# A nanobody on the surface of a Uma2 family endonuclease

The surface this nanobody covers brings together a helix, several strands and the neighbouring loops of a Uma2 family endonuclease from Chryseolinea soli. The nanobody meets it with its three binding loops, CDR1 to CDR3, and some framework residues. Nothing here is measured in an experiment: all structures and binding effects are computational predictions.

Target sequence, possibly one domain of the protein: MLLPDLMVIAKANRTIIKEDAIHGRPDMIIEIFSPRESFHEARKRVLYQRFQIPEYHMVSPKTKETVSFILKDGKYTMSAYAHGKLHSAFLGNHTFEF

Starting nanobody: EVQLVESGGGQVETGGSLRLSCQASGSISSIILMAWFRQRPGKEREFVATIWIMSGSATYGSSVKGRFTISRDNAKSTVYLQMNSLKPEDTAVYYCYAFLVTGESWGQGTQVTVSS

Numbering is sequential along each chain and follows no antibody scheme. Every edit is to the nanobody, and each mutant is compared with the parent, the best design so far.

## CDR3 and the target's helix

Q: In CDR3, Thr102 grazes the target's Arg45 and Tyr76, and the Gly103 backbone hydrogen-bonds to that arginine. What comes of changing threonine 102 to isoleucine and glycine 103 to arginine?

A: The mutant ranks far worse, and no reliable pose emerges. A positive charge beside the target's Arg45 may be unwelcome, but the two edits cannot be judged separately.

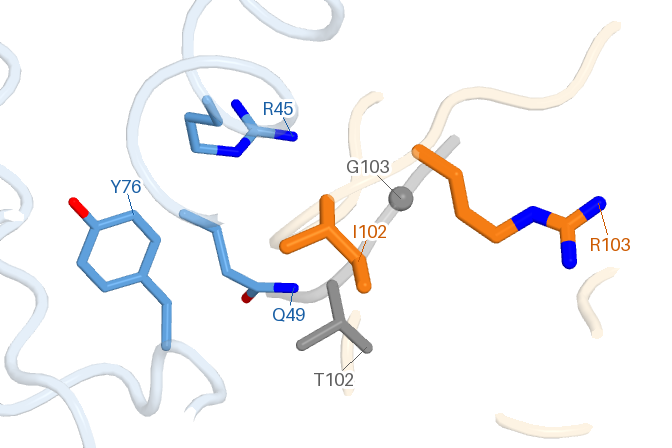
Threonine 102 to isoleucine and glycine 103 to arginine, with old side chains in gray, new ones in orange and the target's Arg45, Gln49 and Tyr76 in blue. In every panel, a dashed line is a polar contact in that particular model; the description keeps to bonds found in a majority of the models.

Q: Tyr97, at the base of CDR3, rests against the target's Ser38 and Phe39. How does tyrosine 97 to leucine fare?

A: The calculation disfavors it and cannot place the nanobody with confidence. Leucine may be a poor substitute for a broad aromatic ring against this part of the helix.

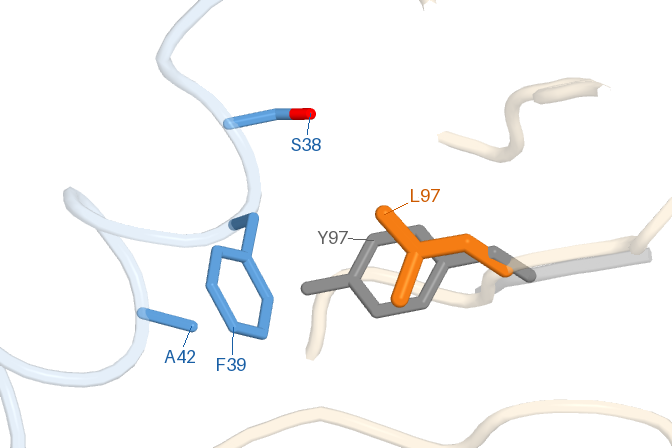
Tyrosine 97 to leucine, beside the target's Ser38, Phe39 and Ala42.

## CDR2, the strands and the neighbouring CDR3 loop

Q: Ser57 in CDR2 lies against the target's Thr63. What does serine 57 to lysine do?

A: The ranking is essentially unchanged, so the parent stays. Lysine keeps the packing and adds hydrogen bonds to the target's Thr63 backbone and His83. These may only offset the cost of restraining a flexible side chain.

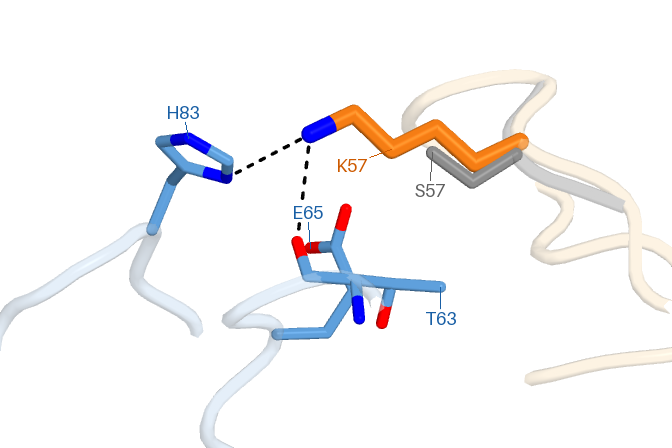
Serine 57 to lysine, with the target's Thr63, Glu65 and His83.

Q: Ser55 in CDR2 hydrogen-bonds to the target's Glu65, while Thr102 skims its Arg45 and Tyr76. What if serine 55 to valine is paired with threonine 102 to tyrosine?

A: This mutant ranks lower, and its pose is uncertain. Valine has no hydroxyl to offer the glutamate and tyrosine adds bulk, so either edit could be responsible.

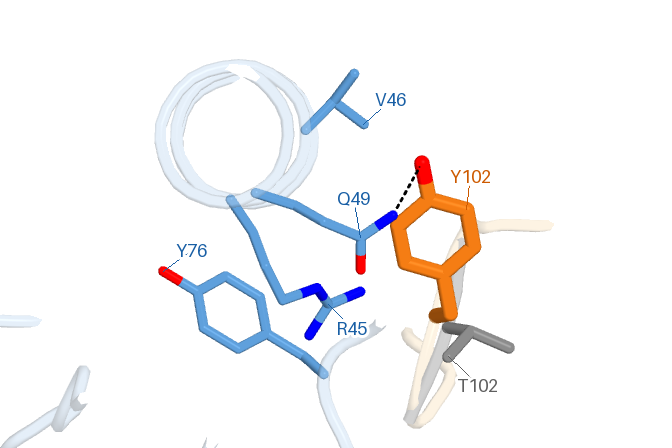
Threonine 102 to tyrosine, near the target's Arg45, Val46, Gln49 and Tyr76.

Q: Met54 in CDR2 leans on the target's Tyr81. How does methionine 54 to lysine fare alongside threonine 102 to asparagine, at the light contact with the target's Arg45 and Tyr76?

A: The calculation has no clear preference, and neither edit is kept. Lysine still lies on Tyr81, presumably using its hydrocarbon stem as methionine does, and asparagine only brushes Arg45.

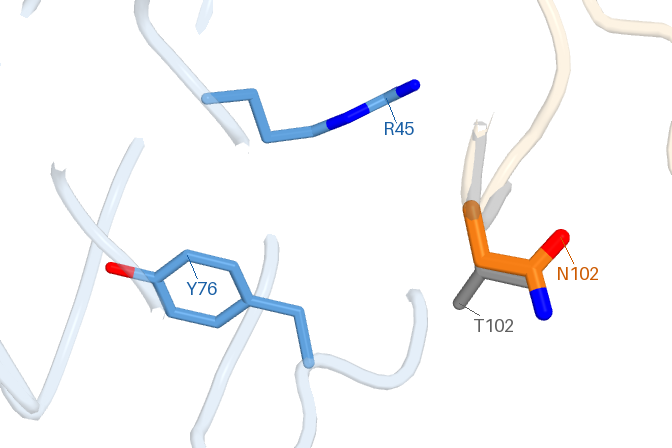
Threonine 102 to asparagine, with the target's Arg45 and Tyr76.

## Around the target's Arg45 and Glu65

Q: Val101 in CDR3 sits against the target's Thr77 and Met78, next to the lightly engaged Thr102. What follows from valine 101 to arginine with threonine 102 to glutamine?

A: The mutant ranks better and becomes the parent, carrying both edits forward. Arg101 packs against the target's Met78 and makes a backbone hydrogen bond to its Arg45, while Gln102 hydrogen-bonds to the backbone of its Tyr76. The added bonds may steady the loop, though neither edit can be credited alone.

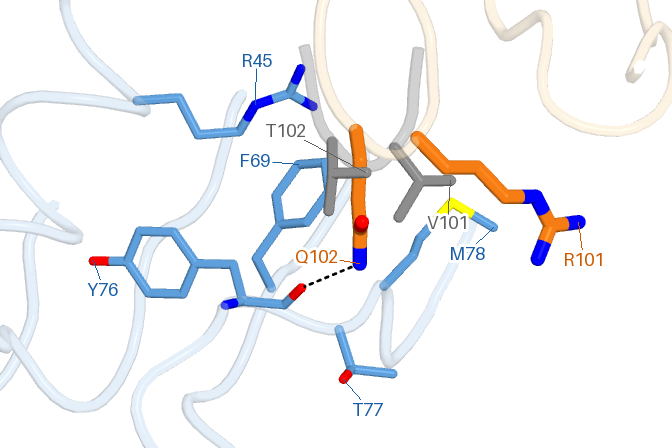
Valine 101 to arginine and threonine 102 to glutamine, among the target's Arg45, Phe69, Tyr76, Thr77 and Met78.

Q: In CDR3, Phe99 contacts the target's Glu41, Ala42, Arg45 and Met58, and the Leu100 backbone hydrogen-bonds to Arg45. What about phenylalanine 99 to leucine with leucine 100 to isoleucine?

A: The pair is disfavored. Ile100 keeps the backbone bond, but Leu99 reaches only the target's Glu41 and Met58. Poorer filling between helix and strand is a plausible cause, although isoleucine may contribute.

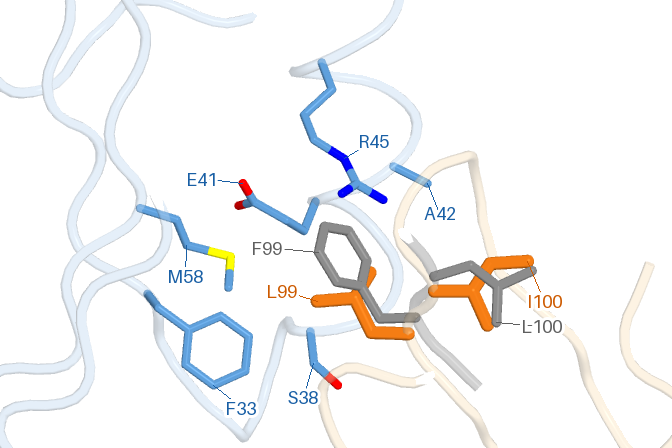
Phenylalanine 99 to leucine and leucine 100 to isoleucine, with target residues including Glu41, Ala42, Arg45 and Met58.

Q: Back in CDR2, Ser55 donates a hydrogen bond to the target's Glu65. How does serine 55 to glutamine compare?

A: It ranks worse. Glutamine lies against the target's Glu65 and Tyr81 without making that bond, which suggests that a short donor suits the spacing.

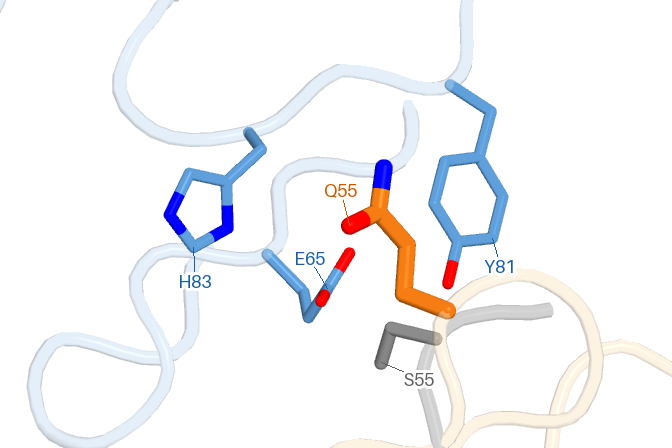
Serine 55 to glutamine, beside the target's Glu65, Tyr81 and His83.

Q: Leu100 engages the target's Arg45 through its backbone. What is the effect of leucine 100 to histidine?

A: The mutant ranks far lower, with no dependable pose. The contacts do not explain this, since histidine has the same backbone atoms. Leucine may help hold CDR3 in shape.

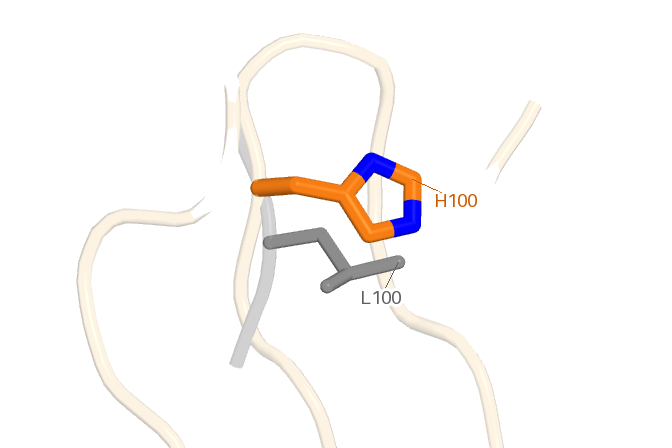
Leucine 100 to histidine, with no target residue near enough to draw.

Q: Gly103 also offers its backbone to the target's Arg45. Where does glycine 103 to phenylalanine land?

A: It ranks lower than the parent. Phe103 loses the hydrogen bond and only grazes Arg45, while the nanobody's Glu104 leaves the target's Ala42 and forms a salt bridge with its Arg43. The ring seems to disturb the loop's fit.

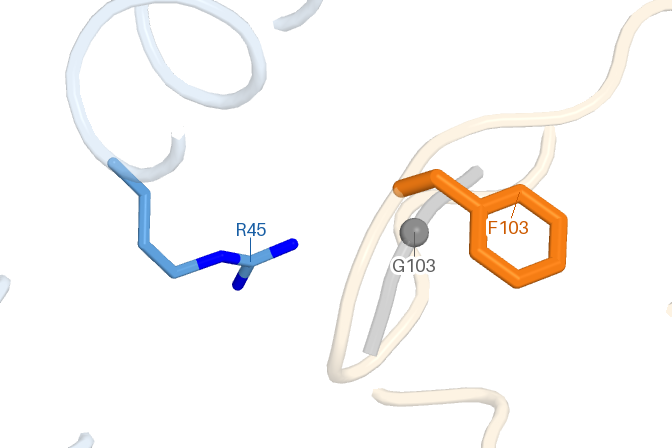
Glycine 103 to phenylalanine, next to the target's Arg45.

Q: At the Ser57 contact with the target's Thr63, what happens with serine 57 to aspartate?

A: The calculation strongly disfavors it and settles on no trustworthy pose. Repulsion from the target's nearby Glu65 is a likely reason, consistent with lysine being tolerated here.

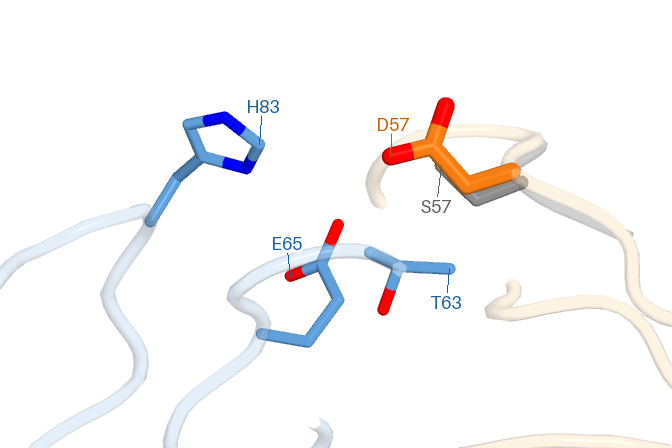
Serine 57 to aspartate, near the target's Thr63, Glu65 and His83.

Q: Returning to Gly103 and its backbone bond to the target's Arg45, how does glycine 103 to tryptophan do?

A: It ranks worse. Tryptophan keeps the bond and adds packing against the target's Ala42, Arg43 and Val46, so the contacts do not account for the result. A large ring may strain the loop.

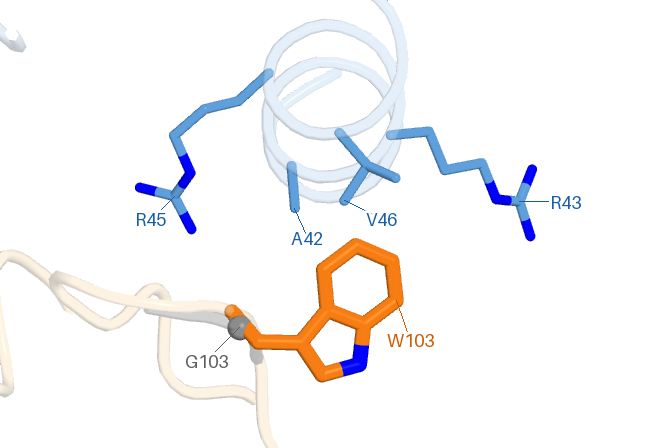
Glycine 103 to tryptophan, with the target's Ala42, Arg43, Arg45 and Val46.

Q: The Leu100 backbone bonds to the target's Arg45, and Gln102 bonds to the backbone of its Tyr76. What do leucine 100 to glutamine and glutamine 102 to tyrosine do together?

A: This mutant ranks far worse, and its placement is unreliable. Each position has featured in other disfavored mutants, so the loss of leucine, the added ring or both could matter.

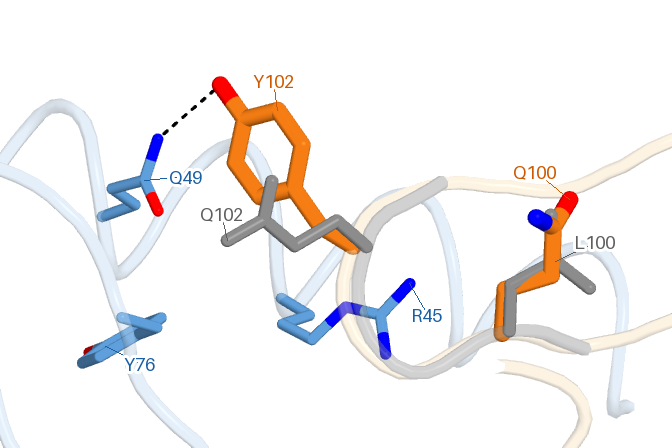
Leucine 100 to glutamine and glutamine 102 to tyrosine, with the target's Arg45, Gln49 and Tyr76.

## The three loops across the site

Q: Ser57 still rests on the target's Thr63. What does serine 57 to arginine bring?

A: The calculation favors it, and this mutant becomes the parent. Arg57 packs against the target's Thr63 and His83, hydrogen-bonds to His83 and forms a salt bridge with Glu65. Lysine makes no such bridge, so the gain probably depends on arginine's shape and reach as well as its charge.

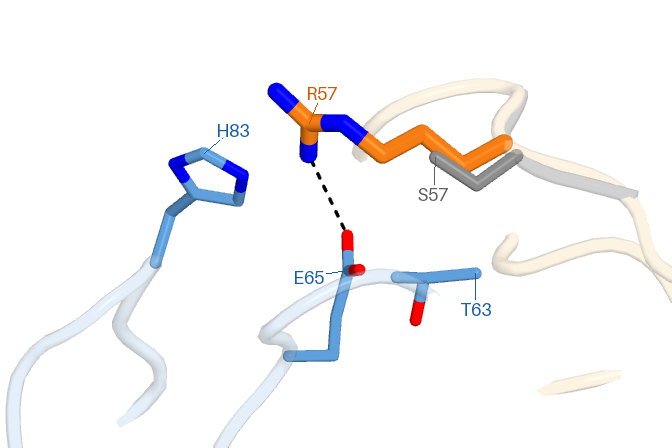
Serine 57 to arginine, among the target's Thr63, Glu65 and His83.

Q: In CDR1, the nanobody's Leu33 touches the target's Phe33, which happens to share its number. How does leucine 33 to phenylalanine turn out?

A: It ranks far higher and is carried into the new parent. The ring packs against both Phe33 and Ser38 of the target, probably filling the space more fully. The gain comes even though the nanobody's Trp52 leaves the target's Ser60, and its Tyr97 loses packing and a backbone hydrogen bond with the target's Ser38.

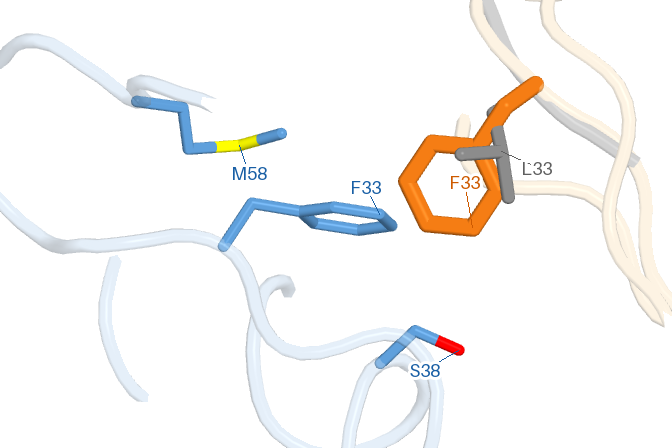
Leucine 33 to phenylalanine, beside the target's Phe33, Ser38 and Met58.

Q: Gly103 retains its backbone bond to the target's Arg45. What about glycine 103 to aspartate?

A: The mutant ranks about level with the parent, which is kept. Aspartate preserves the bond but forms no salt bridge with Arg45. The position evidently tolerates a small acidic side chain better than a large ring.

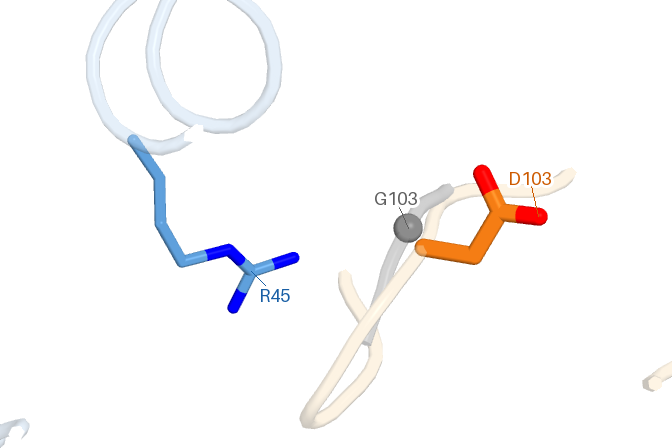
Glycine 103 to aspartate, next to the target's Arg45.

Q: Trp52 in CDR2 covers the target's Phe33, Met58, Thr63, Glu65 and Val67 and hydrogen-bonds to Thr63, while Phe99 meets its Glu41, Ala42, Arg45 and Met58. What results from tryptophan 52 to isoleucine with phenylalanine 99 to lysine?

A: The pair is heavily disfavored, and no convincing pose is found. Removing both rings probably takes away much of the packing, but their shares cannot be separated.

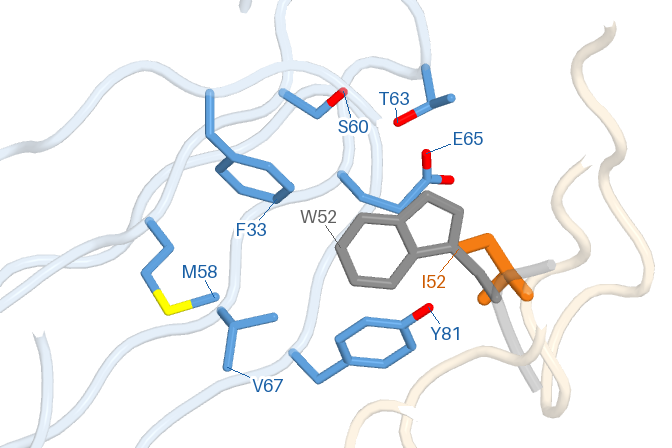
Tryptophan 52 to isoleucine, with target residues including Phe33, Met58, Thr63, Glu65 and Val67.

Q: With Phe99 lying against the target's Glu41, Ala42, Arg45 and Met58, how does phenylalanine 99 to arginine fare alone?

A: It ranks far lower, leaving the pose in doubt. Although the target's Glu41 offers an opposite charge, the site seems to prefer a large nonpolar ring, in keeping with the leucine and lysine mutants.

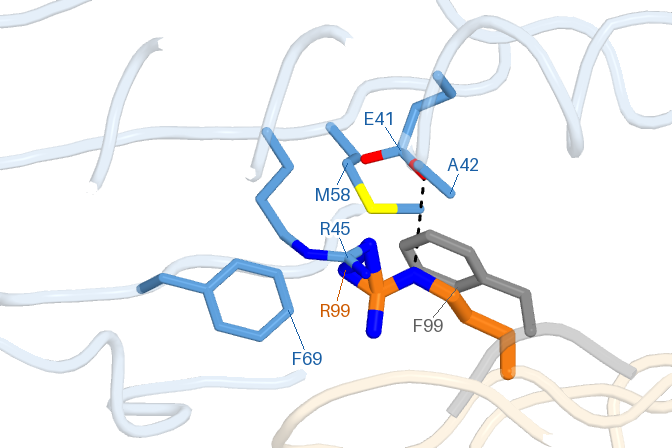
Phenylalanine 99 to arginine, among the target's Glu41, Ala42, Arg45, Met58 and Phe69.

Q: Arg57 engages the target's Thr63, Glu65 and His83, and Phe99 spans its helix and Met58. What happens with arginine 57 to tyrosine and phenylalanine 99 to glycine?

A: The mutant ranks far worse and has no secure pose. Tyrosine cannot make the salt bridge and glycine has no side chain to pack, so both edits may contribute.

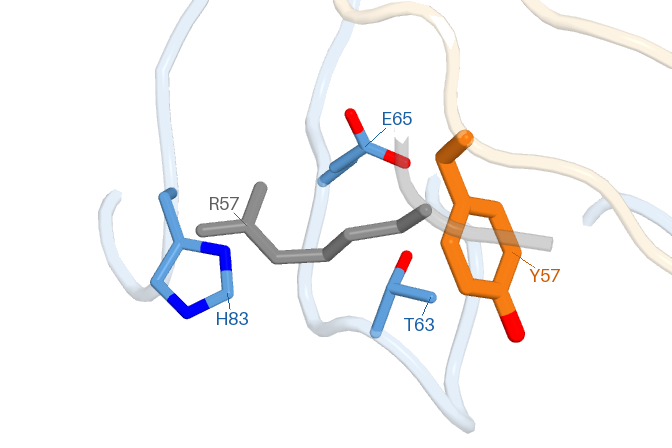
Arginine 57 to tyrosine, near the target's Thr63, Glu65 and His83.

## What this surface asks of a binder

The best design carries leucine 33 to phenylalanine, serine 57 to arginine, valine 101 to arginine and threonine 102 to glutamine. It ranks far better than the start, and its predicted interface is confident.

Final nanobody: EVQLVESGGGQVETGGSLRLSCQASGSISSIIFMAWFRQRPGKEREFVATIWIMSGRATYGSSVKGRFTISRDNAKSTVYLQMNSLKPEDTAVYYCYAFLRQGESWGQGTQVTVSS

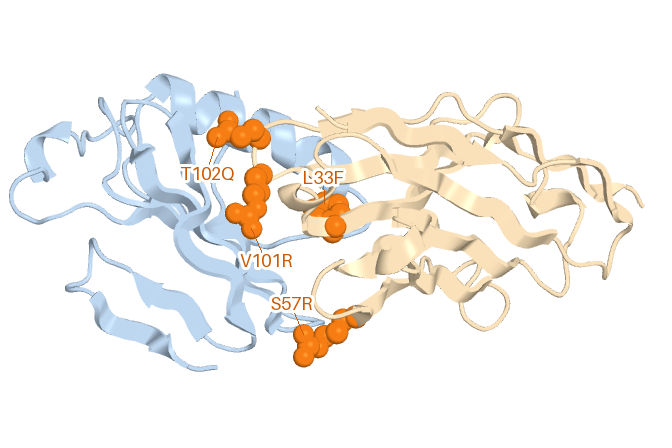
The whole final complex, with the target in pale blue, the nanobody in pale orange and the side chains that differ from the start as orange spheres.

The predictions favor aromatic packing at the nanobody's positions 33, 97 and 99: phenylalanine against the target's Phe33 and Ser38, tyrosine against its Phe39, and phenylalanine between its helix and Met58. The nanobody's Trp52 also makes broad contact, though it is never edited alone.

Near the target's Glu65, the predictions favor serine at nanobody position 55 and arginine at 57. Around the target's Arg45, they favor a CDR3 that offers backbone hydrogen bonds, with leucine at 100 and glycine or aspartate at 103. Arg101 and Gln102 are supported only as a pair, and Gln102 is not among the final model's contacts.

In the nanobody, the calculation argues against aspartate at 57, glutamine at 55, histidine at 100, large rings at 103, and giving up the ring at 97 or 99, even where a replacement adds new contacts.